Interviewer: The target is the flagellar protein FliJ from Haematospirillum: MSRTLKGLVRLRKWDVDEKRRFLARLIASEEQLIALLLALEEQGIKERHAAAADPLGAGLTYGGYVRWAKERRETLEKTLKDLRRQISAARDTLAEAFKELKTSEIAEDNRIGREISMRERQERALQDDIGLEIYRRRGGRTSLLTRK

The starting binder is a 70-residue minibinder: MSADERVRELAEEYRRQARRFLRAARSRARAAADSDSESREIFERIIELLLSFVSQPPLYLISLLARARR

Predicted starting complex, target first:
């Protein structure tokens, strides 16, 4: 019985660690998407300047670039929104796993405390029994009252 | 700074960014392999976006290189 509680604490520690690692992967991905949005913005500035400086070369292709960039930005923003929802859900899942771990740790601590208290009561009872037996052997007053 | 030096600087800046995005794509591929189907789908979309940036060199560099060779 008590071994299963100790095993449960270990299982819940593993679960918390797994969920923490998963959340970290999602956050790293969010950073990558933000870096892509910044890179797209920087690229757009450079492309506009090139189109203005070379209207018969880069300027002829600039319209296609603008449409491509708009589509890319929209996809990035949608993906970032989807990822942020998953990050929020992963944070809630981690918080719940951590709460369950703490509950199991408290239950294990309580079990240990009850075991210590039980052994203390057993030790006192043994010492009382030894003292009473020593009293009987020395011819204590209750023994003196026994038969004739 | 000469025009040729400016083009080289921009090209190297682009190459550094491309290498960073390729490393990020490899990292996301490893994460996708260890993920459930919903998370895997998001990681795969991120990989596609990263690779699309690397696959199309910027038009400003192409135009500048073409003009420099004339």
């Amino acid at each position: 019985m008590s071994r299963t509680l100790k095993g449960l604490v270990r299982l819940r520690k593993w679960d918390v660690d797994e969920k923490r690692r998963f959340l970290a992967r999602l956050i790293a991905s969010e950073e990558q998407l933000i870096a892509l949005l910044l890179a797209l913005e920087e690229q757009g500035i450079k492309e506009r300047h090139a189109a203005a400086a070379d209207p018969l070369g880069a300027g002829l292709t600039y319209g296609g670039y603008v449409r491509w960039a708009k589509e890319r930005r929209e996809t990035l923003e949608k993906t970032l929104k989807d990822l942020r929802r998953q990050i929020s859900a992963a944070r809630d899942t981690l918080a719940e796993a951590f709460k369950e771990l703490k509950t199991s740790e408290i239950a294990e601590d309580n079990r240990i405390g009850r075991e210590i208290s039980m052994r203390e009561r057993q030790e006192r009872a043994l010492q009382d029994d030894i003292g009473l037996e020593i009293y009987r052997r020395r011819g204590g007053r209750t023994s003196l009252l026994t038969r004739k | 700074m000469s025009a040729d030096e400016r083009v080289r600087e921009l090209a190297e800046e682009y190459r550094r960014q491309a290498r960073r995005f390729l490393r990020a794509a490899r990292s996301r591929a490893r994460a996708a392999a260890d993920s459930d189907s919903e998370s895997r789908e998001i990681f795969e979309r991120i990989i596609e976006l990263l690779l699309s940036f690397v696959s199309q060199p910027p038009l400003y560099l192409i135009s500048l290189l073409a003009r420099a060779r004339r």

Where do they meet?

Designer: Along the target's helices, where Phe22, Leu26, Leu33, Leu36 and Leu40 offer hydrophobic surface and Glu47, Arg72 and Asp82 offer charge. All structures and changes in binding here are predictions, not measurements.

Interviewer: The first round changes binder Arg28 to Asn. What does the arginine do?

Designer: It hydrogen-bonds to the target's Ser29 and the backbone of Arg25. The mutant is expected to be a weaker binder. Asn still bonds to both residues, but a salt bridge and some packing disappear elsewhere, perhaps because the shorter side chain reseats the binder.

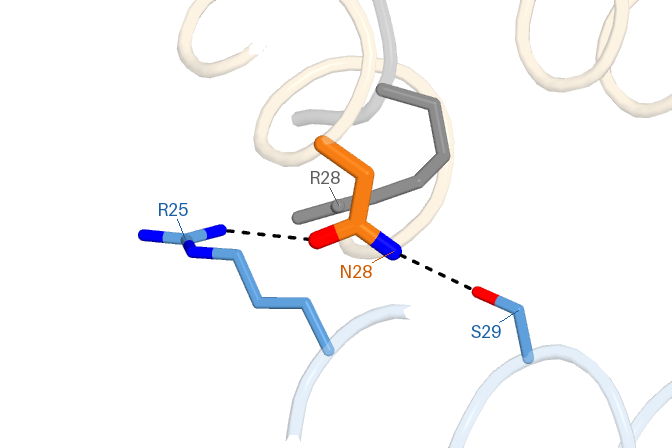
Arg28 to Asn by target Arg25 and Ser29, with the old binder overlaid on the new pose: old side chain gray, new orange, target residues blue. Here and below, any dashes link polar atoms that lie close in one sampled model; the description keeps to bonds found in a majority of the models.

Interviewer: What about Arg69 to Leu, in the third helix?

Designer: Arg69 has no lasting contact with the target. The mutation is computed to be unfavorable. Leu makes none either, so local contacts don't explain it.

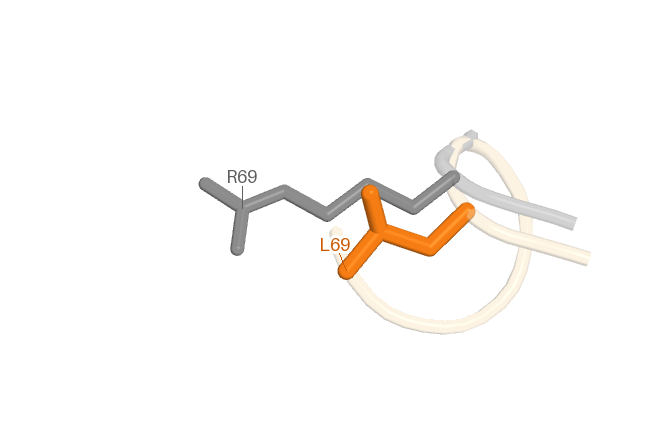
Arg69 to Leu, with no target residue close enough to draw.

Interviewer: And Glu13 to Leu?

Designer: Glu13, in the first helix, forms a salt bridge with target Lys46. Replacing it is predicted to diminish binding. Leu only grazes the lysine, and binder Tyr60 loses hold of target Glu47. The missing charge pair probably contributes.

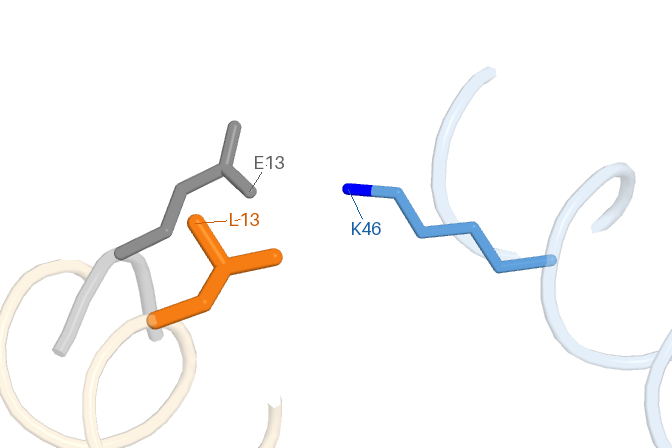
Glu13 to Leu beside target Lys46.

Interviewer: In the second helix, what does Arg45 to Asn do?

Designer: Arg45 forms a salt bridge with the target's Asp82, though it lies near the like-charged Lys78. The mutant scores far below the starting design, and cannot be placed reliably on the target. Short, neutral Asn cannot replace that bridge, a likely cause.

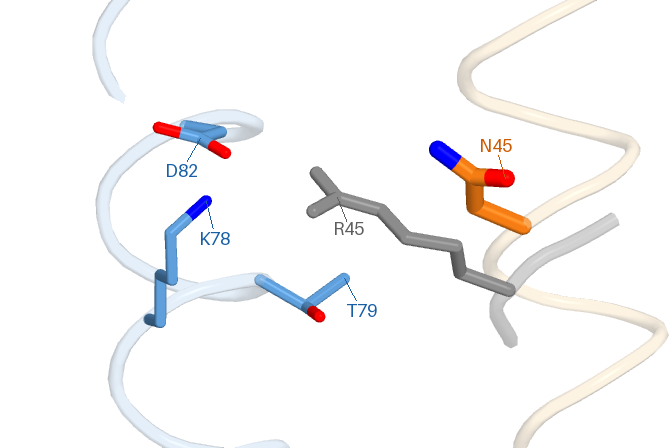
Arg45 to Asn near target Lys78, Thr79 and Asp82.

Interviewer: How about Phe53 to Leu, further along that helix?

Designer: The ring rests against target Leu36, Ala39 and Leu40. This is expected to be a much weaker binder, again with an uncertain pose. Leu is hydrophobic too, but may be too small to cover the patch.

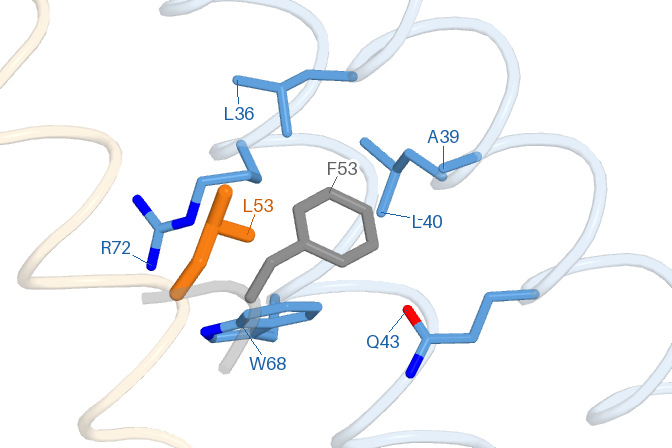
Phe53 to Leu among target Leu36, Ala39, Leu40, Gln43, Trp68 and Arg72.

Interviewer: Next is Ala29 to Glu.

Designer: Binder Ala29, in the first helix, makes no steady target contact. The mutation is predicted to boost binding, giving a new current lead. Glu also stays clear, but binder Phe21, Phe43 and Arg45 gain contacts with target Ala35, Phe22 and Thr79, respectively. Any benefit seems indirect.

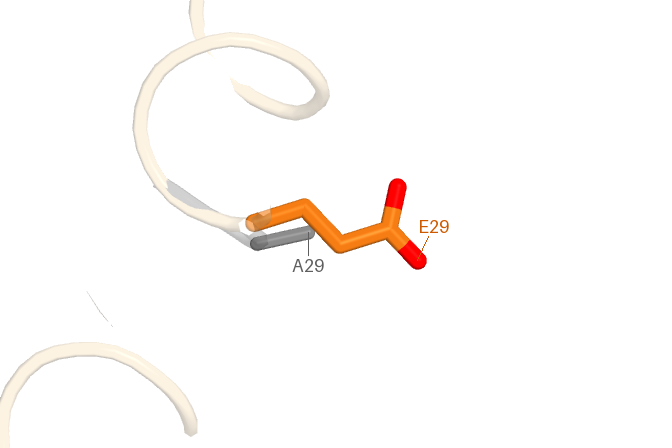
Ala29 to Glu, with no target residue within drawing range.

Interviewer: On that background, what about Arg28 to Lys?

Designer: Arg28 still bonds to the target's Arg25 backbone and Ser29. Lys scores below the current lead. It bonds to target Ser29 and Gln32, while binder Phe21 and Ala24 lose packing. Positive charge alone apparently isn't enough.

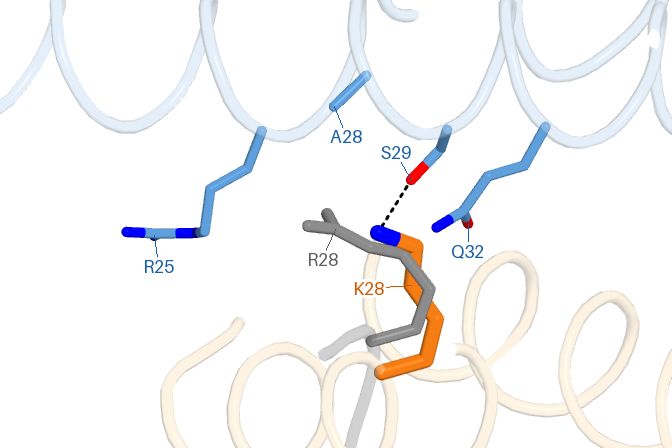
Arg28 to Lys near target Arg25, Ala28, Ser29 and Gln32.

Interviewer: And Leu59 to Pro, at the start of the third helix?

Designer: Leu59 touches target Glu47, Thr61 and Tyr65, with a backbone hydrogen bond to Glu47. Pro is computed to be favorable and joins the current lead. It loses that bond but still meets Glu47 and Tyr65. Proline often suits a helix's first turn and may stiffen this one.

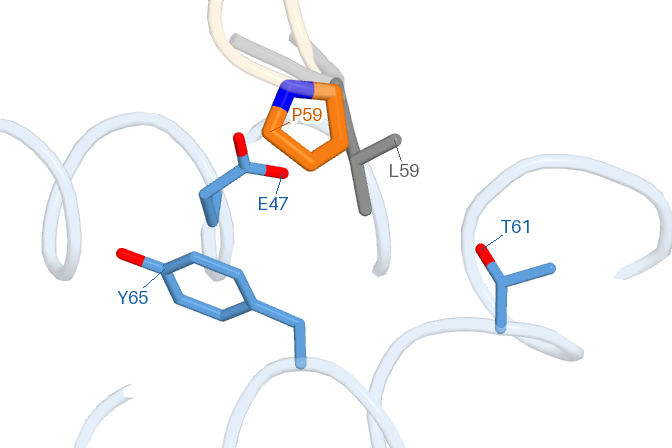
Leu59 to Pro by target Glu47, Thr61 and Tyr65.

Interviewer: This round combines Arg28 to Asn, Phe53 to Tyr and Pro58 to Gly.

Designer: Arg28 bonds to target Arg25 and Ser29, Phe53 covers Leu36, Ala39 and Leu40, and Pro58, in a loop, touches Gln43. The combination is expected to be a stronger binder and becomes the current lead. Asn bonds to target Ser29 and Gln32, Tyr keeps Leu36 and Leu40 while hydrogen-bonding to Gln43, and Gly makes little contact. A ring with a polar tip plausibly suits that patch, but no single mutation can take credit, and Asn alone was unfavorable in the starting design.

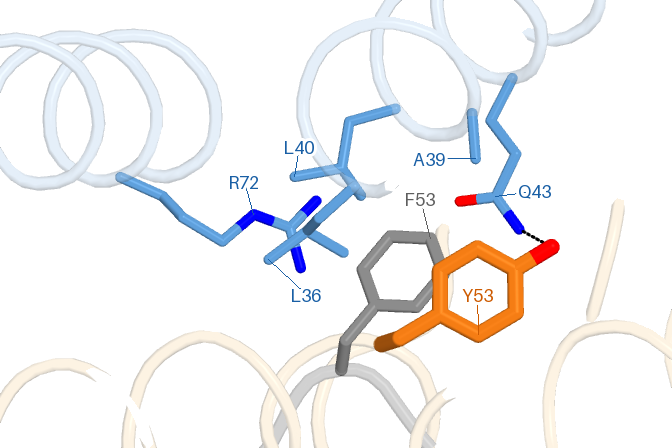
Phe53 to Tyr among target Leu36, Ala39, Leu40, Gln43 and Arg72.

Interviewer: What does reversing a charge do, with Glu12 to Arg?

Designer: Glu12, in the first helix, has no regular target partner. Predicted binding is essentially unchanged, so Glu stays. Arg finds no partner either, which probably explains it.

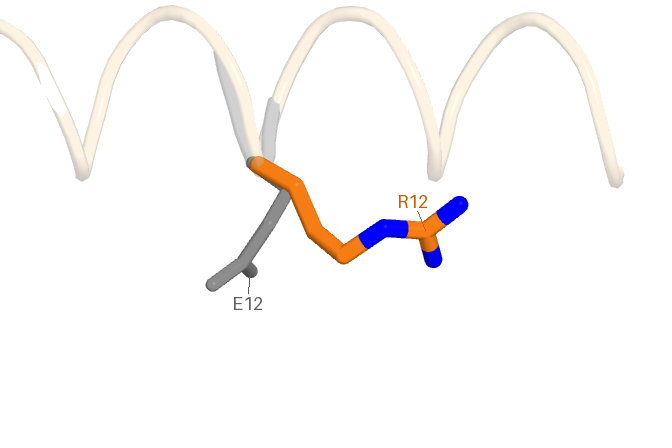
Glu12 to Arg, with no target residue near enough to show.

Interviewer: Now take Ala24 to Ser, Ser39 to Gln and Pro57 to Val together.

Designer: Ala24 touches target Gln32, Ser39 touches Phe22, and Pro57 brushes Trp68. The set is predicted to diminish binding sharply. Ser and Gln keep those contacts, Gln adds a bond to target Gln86, and Val sits clear. However, binder Arg45 and Ile46 lose target Thr79 and Leu83, suggesting a disturbed second helix. The responsible mutation is unclear.

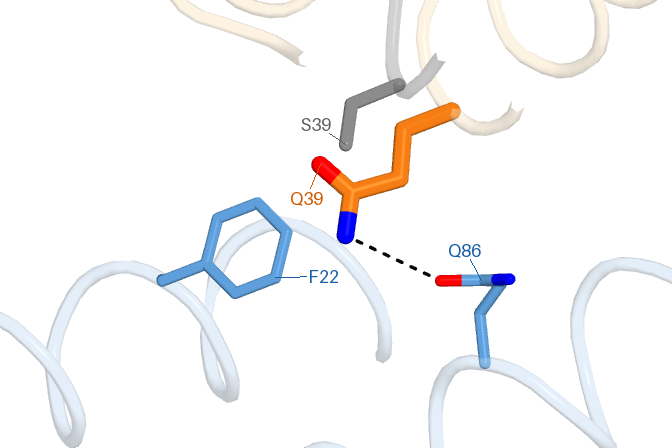
Ser39 to Gln by target Phe22 and Gln86.

Interviewer: And Gln56 to Leu, in the loop?

Designer: Gln56 leans on target Trp68. The mutant scores level with the current lead and isn't kept. Leu retains that contact and gains a backbone bond to target Arg72, while binder Ser52 loses a bond to it, possibly an even trade.

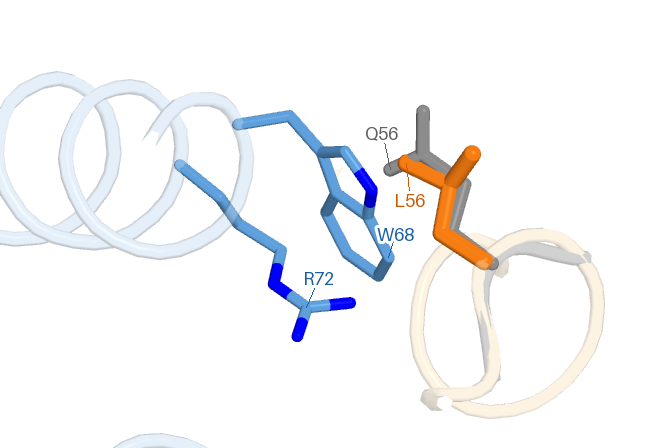
Gln56 to Leu near target Trp68 and Arg72.

Interviewer: What about Glu38 to Arg, Phe43 to Tyr and Pro59 to Ser?

Designer: Glu38 skims target Gln86, Phe43 lies against Phe22, Arg25 and Leu26, and Pro59 meets Glu47, Thr61 and Tyr65. Together they are computed to be strongly unfavorable. No dependable pose emerges, so contacts can't identify the cause.

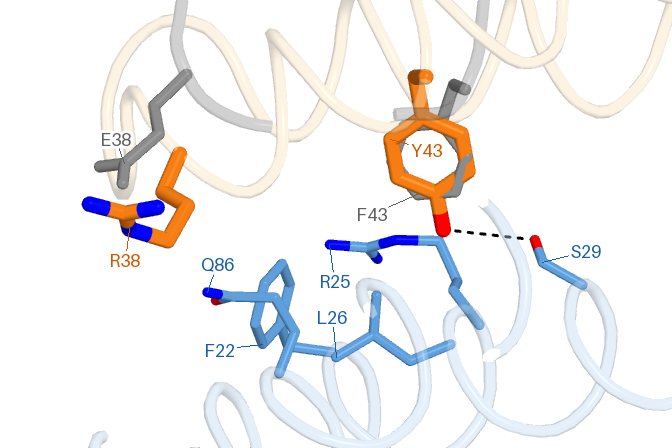
Phe43 to Tyr and Glu38 to Arg, with target Phe22, Arg25, Leu26, Ser29 and Gln86.

Interviewer: How does Ala24 to Ser fare alone?

Designer: Ala24 sits against target Gln32. Expected binding hardly moves, and Ala remains. Ser makes the same contact, so the earlier loss probably involved Ser39 to Gln, Pro57 to Val, or the combination.

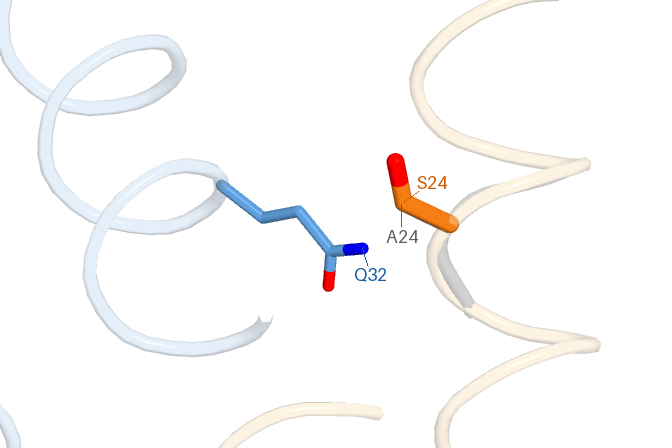
Ala24 to Ser beside target Gln32.

Interviewer: Then consider Ala24 to Glu, Tyr60 to Asn and Leu61 to Arg.

Designer: Ala24 meets target Gln32, Tyr60 lies along Lys46, Glu47 and Ala50, and the backbones of Tyr60 and Leu61 both bond to Glu47. This variant scores far below the current lead. The pose shifts: Glu bonds to target Gln32, Asn touches Tyr65 instead, and Arg has no steady partner. Losing the hold on Glu47 may matter, though the mutations aren't separated.

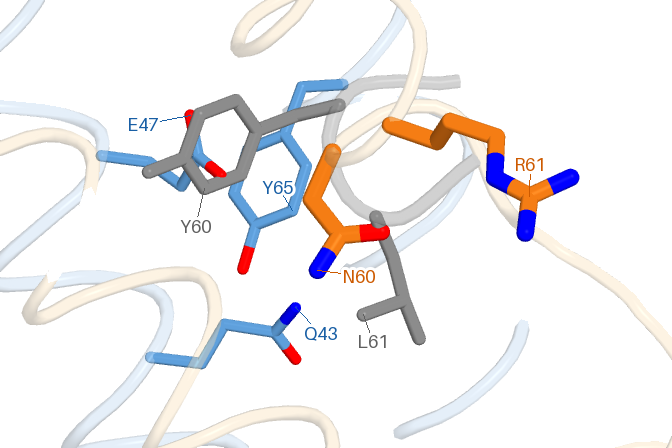
Tyr60 to Asn and Leu61 to Arg near target Gln43, Glu47 and Tyr65, with the old binder overlaid on the new pose.

Interviewer: In the second helix, what about Ile42 to Lys?

Designer: Ile42 contacts target Asp82, Leu83 and Gln86. The mutation is computed to be neutral and isn't adopted. Lys keeps only Gln86, with no salt bridge to Asp82, so this packing seems dispensable.

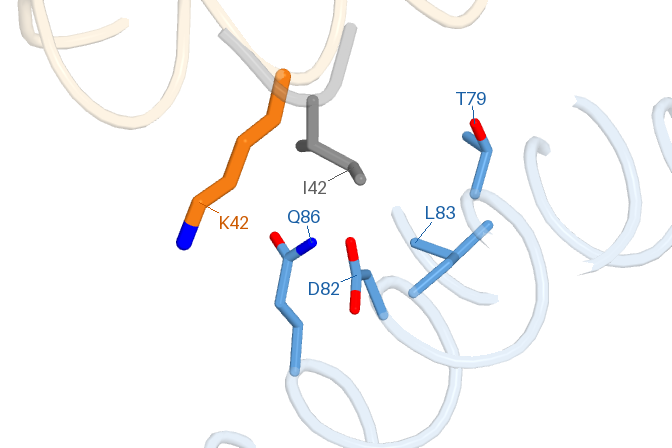
Ile42 to Lys near target Thr79, Asp82, Leu83 and Gln86.

Interviewer: And Ile42 to Leu?

Designer: Starting from those same isoleucine contacts, binding is predicted to hold steady, and Ile stays. Leu retains target Leu83 and Gln86, consistent with a tolerant position.

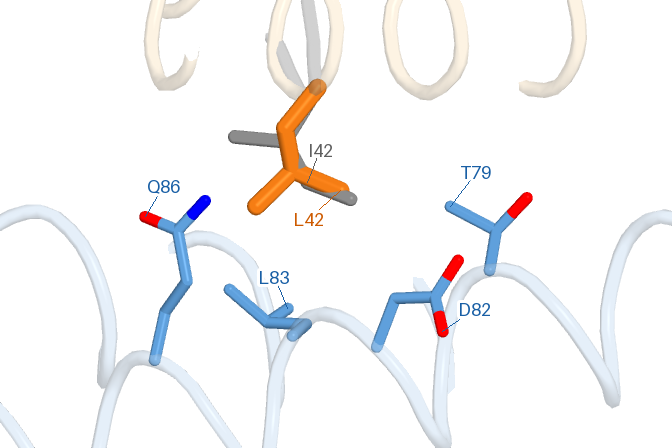
Ile42 to Leu near target Thr79, Asp82, Leu83 and Gln86.

Interviewer: What does Phe43 to Tyr do by itself?

Designer: Phe43 rests on target Phe22, Arg25 and Leu26. Tyr scores about the same and isn't carried forward. It keeps only Leu26, yet seems tolerated, so the earlier loss probably involved Glu38 to Arg, Pro59 to Ser, or the combination.

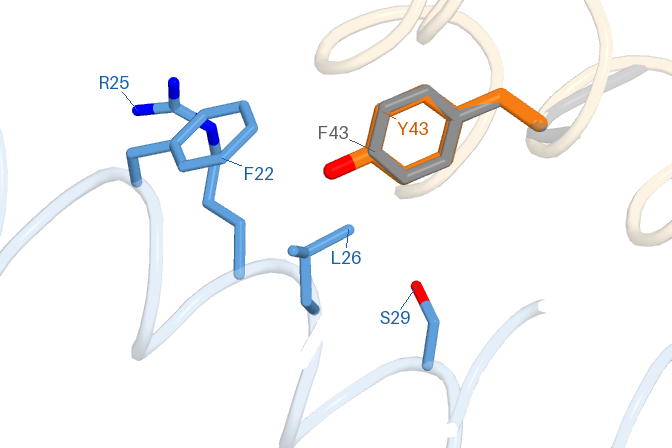
Phe43 to Tyr near target Phe22, Arg25, Leu26 and Ser29.

Interviewer: Which design is best overall?

Designer: The one carrying Arg28 to Asn, Ala29 to Glu, Phe53 to Tyr, Pro58 to Gly and Leu59 to Pro. It is expected to be a much stronger binder than the start, with a confidently modelled interface.

Its sequence is: MSADERVRELAEEYRRQARRFLRAARSNERAAADSDSESREIFERIIELLLSYVSQPGPYLISLLARARR

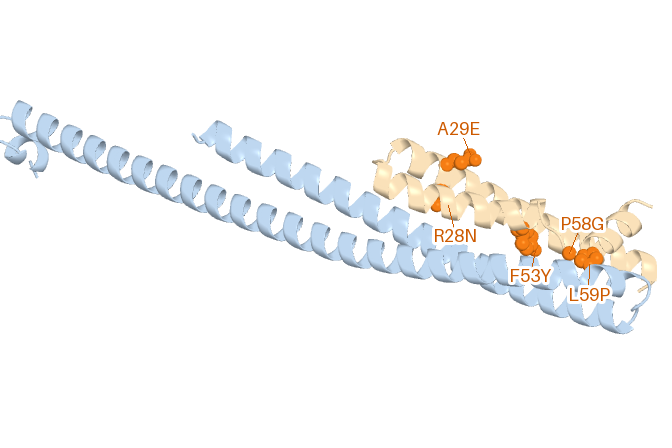
The final complex, with the target pale blue, the binder pale orange and side chains that differ from the start as orange spheres.

Interviewer: So what does this target want from a binder?

Designer: The predictions favor a hydrophobic face, built from binder Phe21, Phe43, Ile46, Leu49 and Leu50, over the target's stretch from Phe22 to Ala39 and its Leu76 and Leu83. They favor an aromatic ring at binder position 53 over target Leu36 and Leu40, and Arg45 paired with target Asp82. At the third helix's start, they favor Pro59, with Tyr60 and Leu61 offering their backbones to target Glu47. Glu29 appears to help indirectly, while Asn28 is supported only alongside Tyr53 and Gly58. Binder positions 12, 42 and 56 tolerate the changes tried.

The predictions argue against Asn at 45, Leu at 13, 53 or 69, Lys at 28, and combinations that loosen the hold on target Glu47 or Thr79.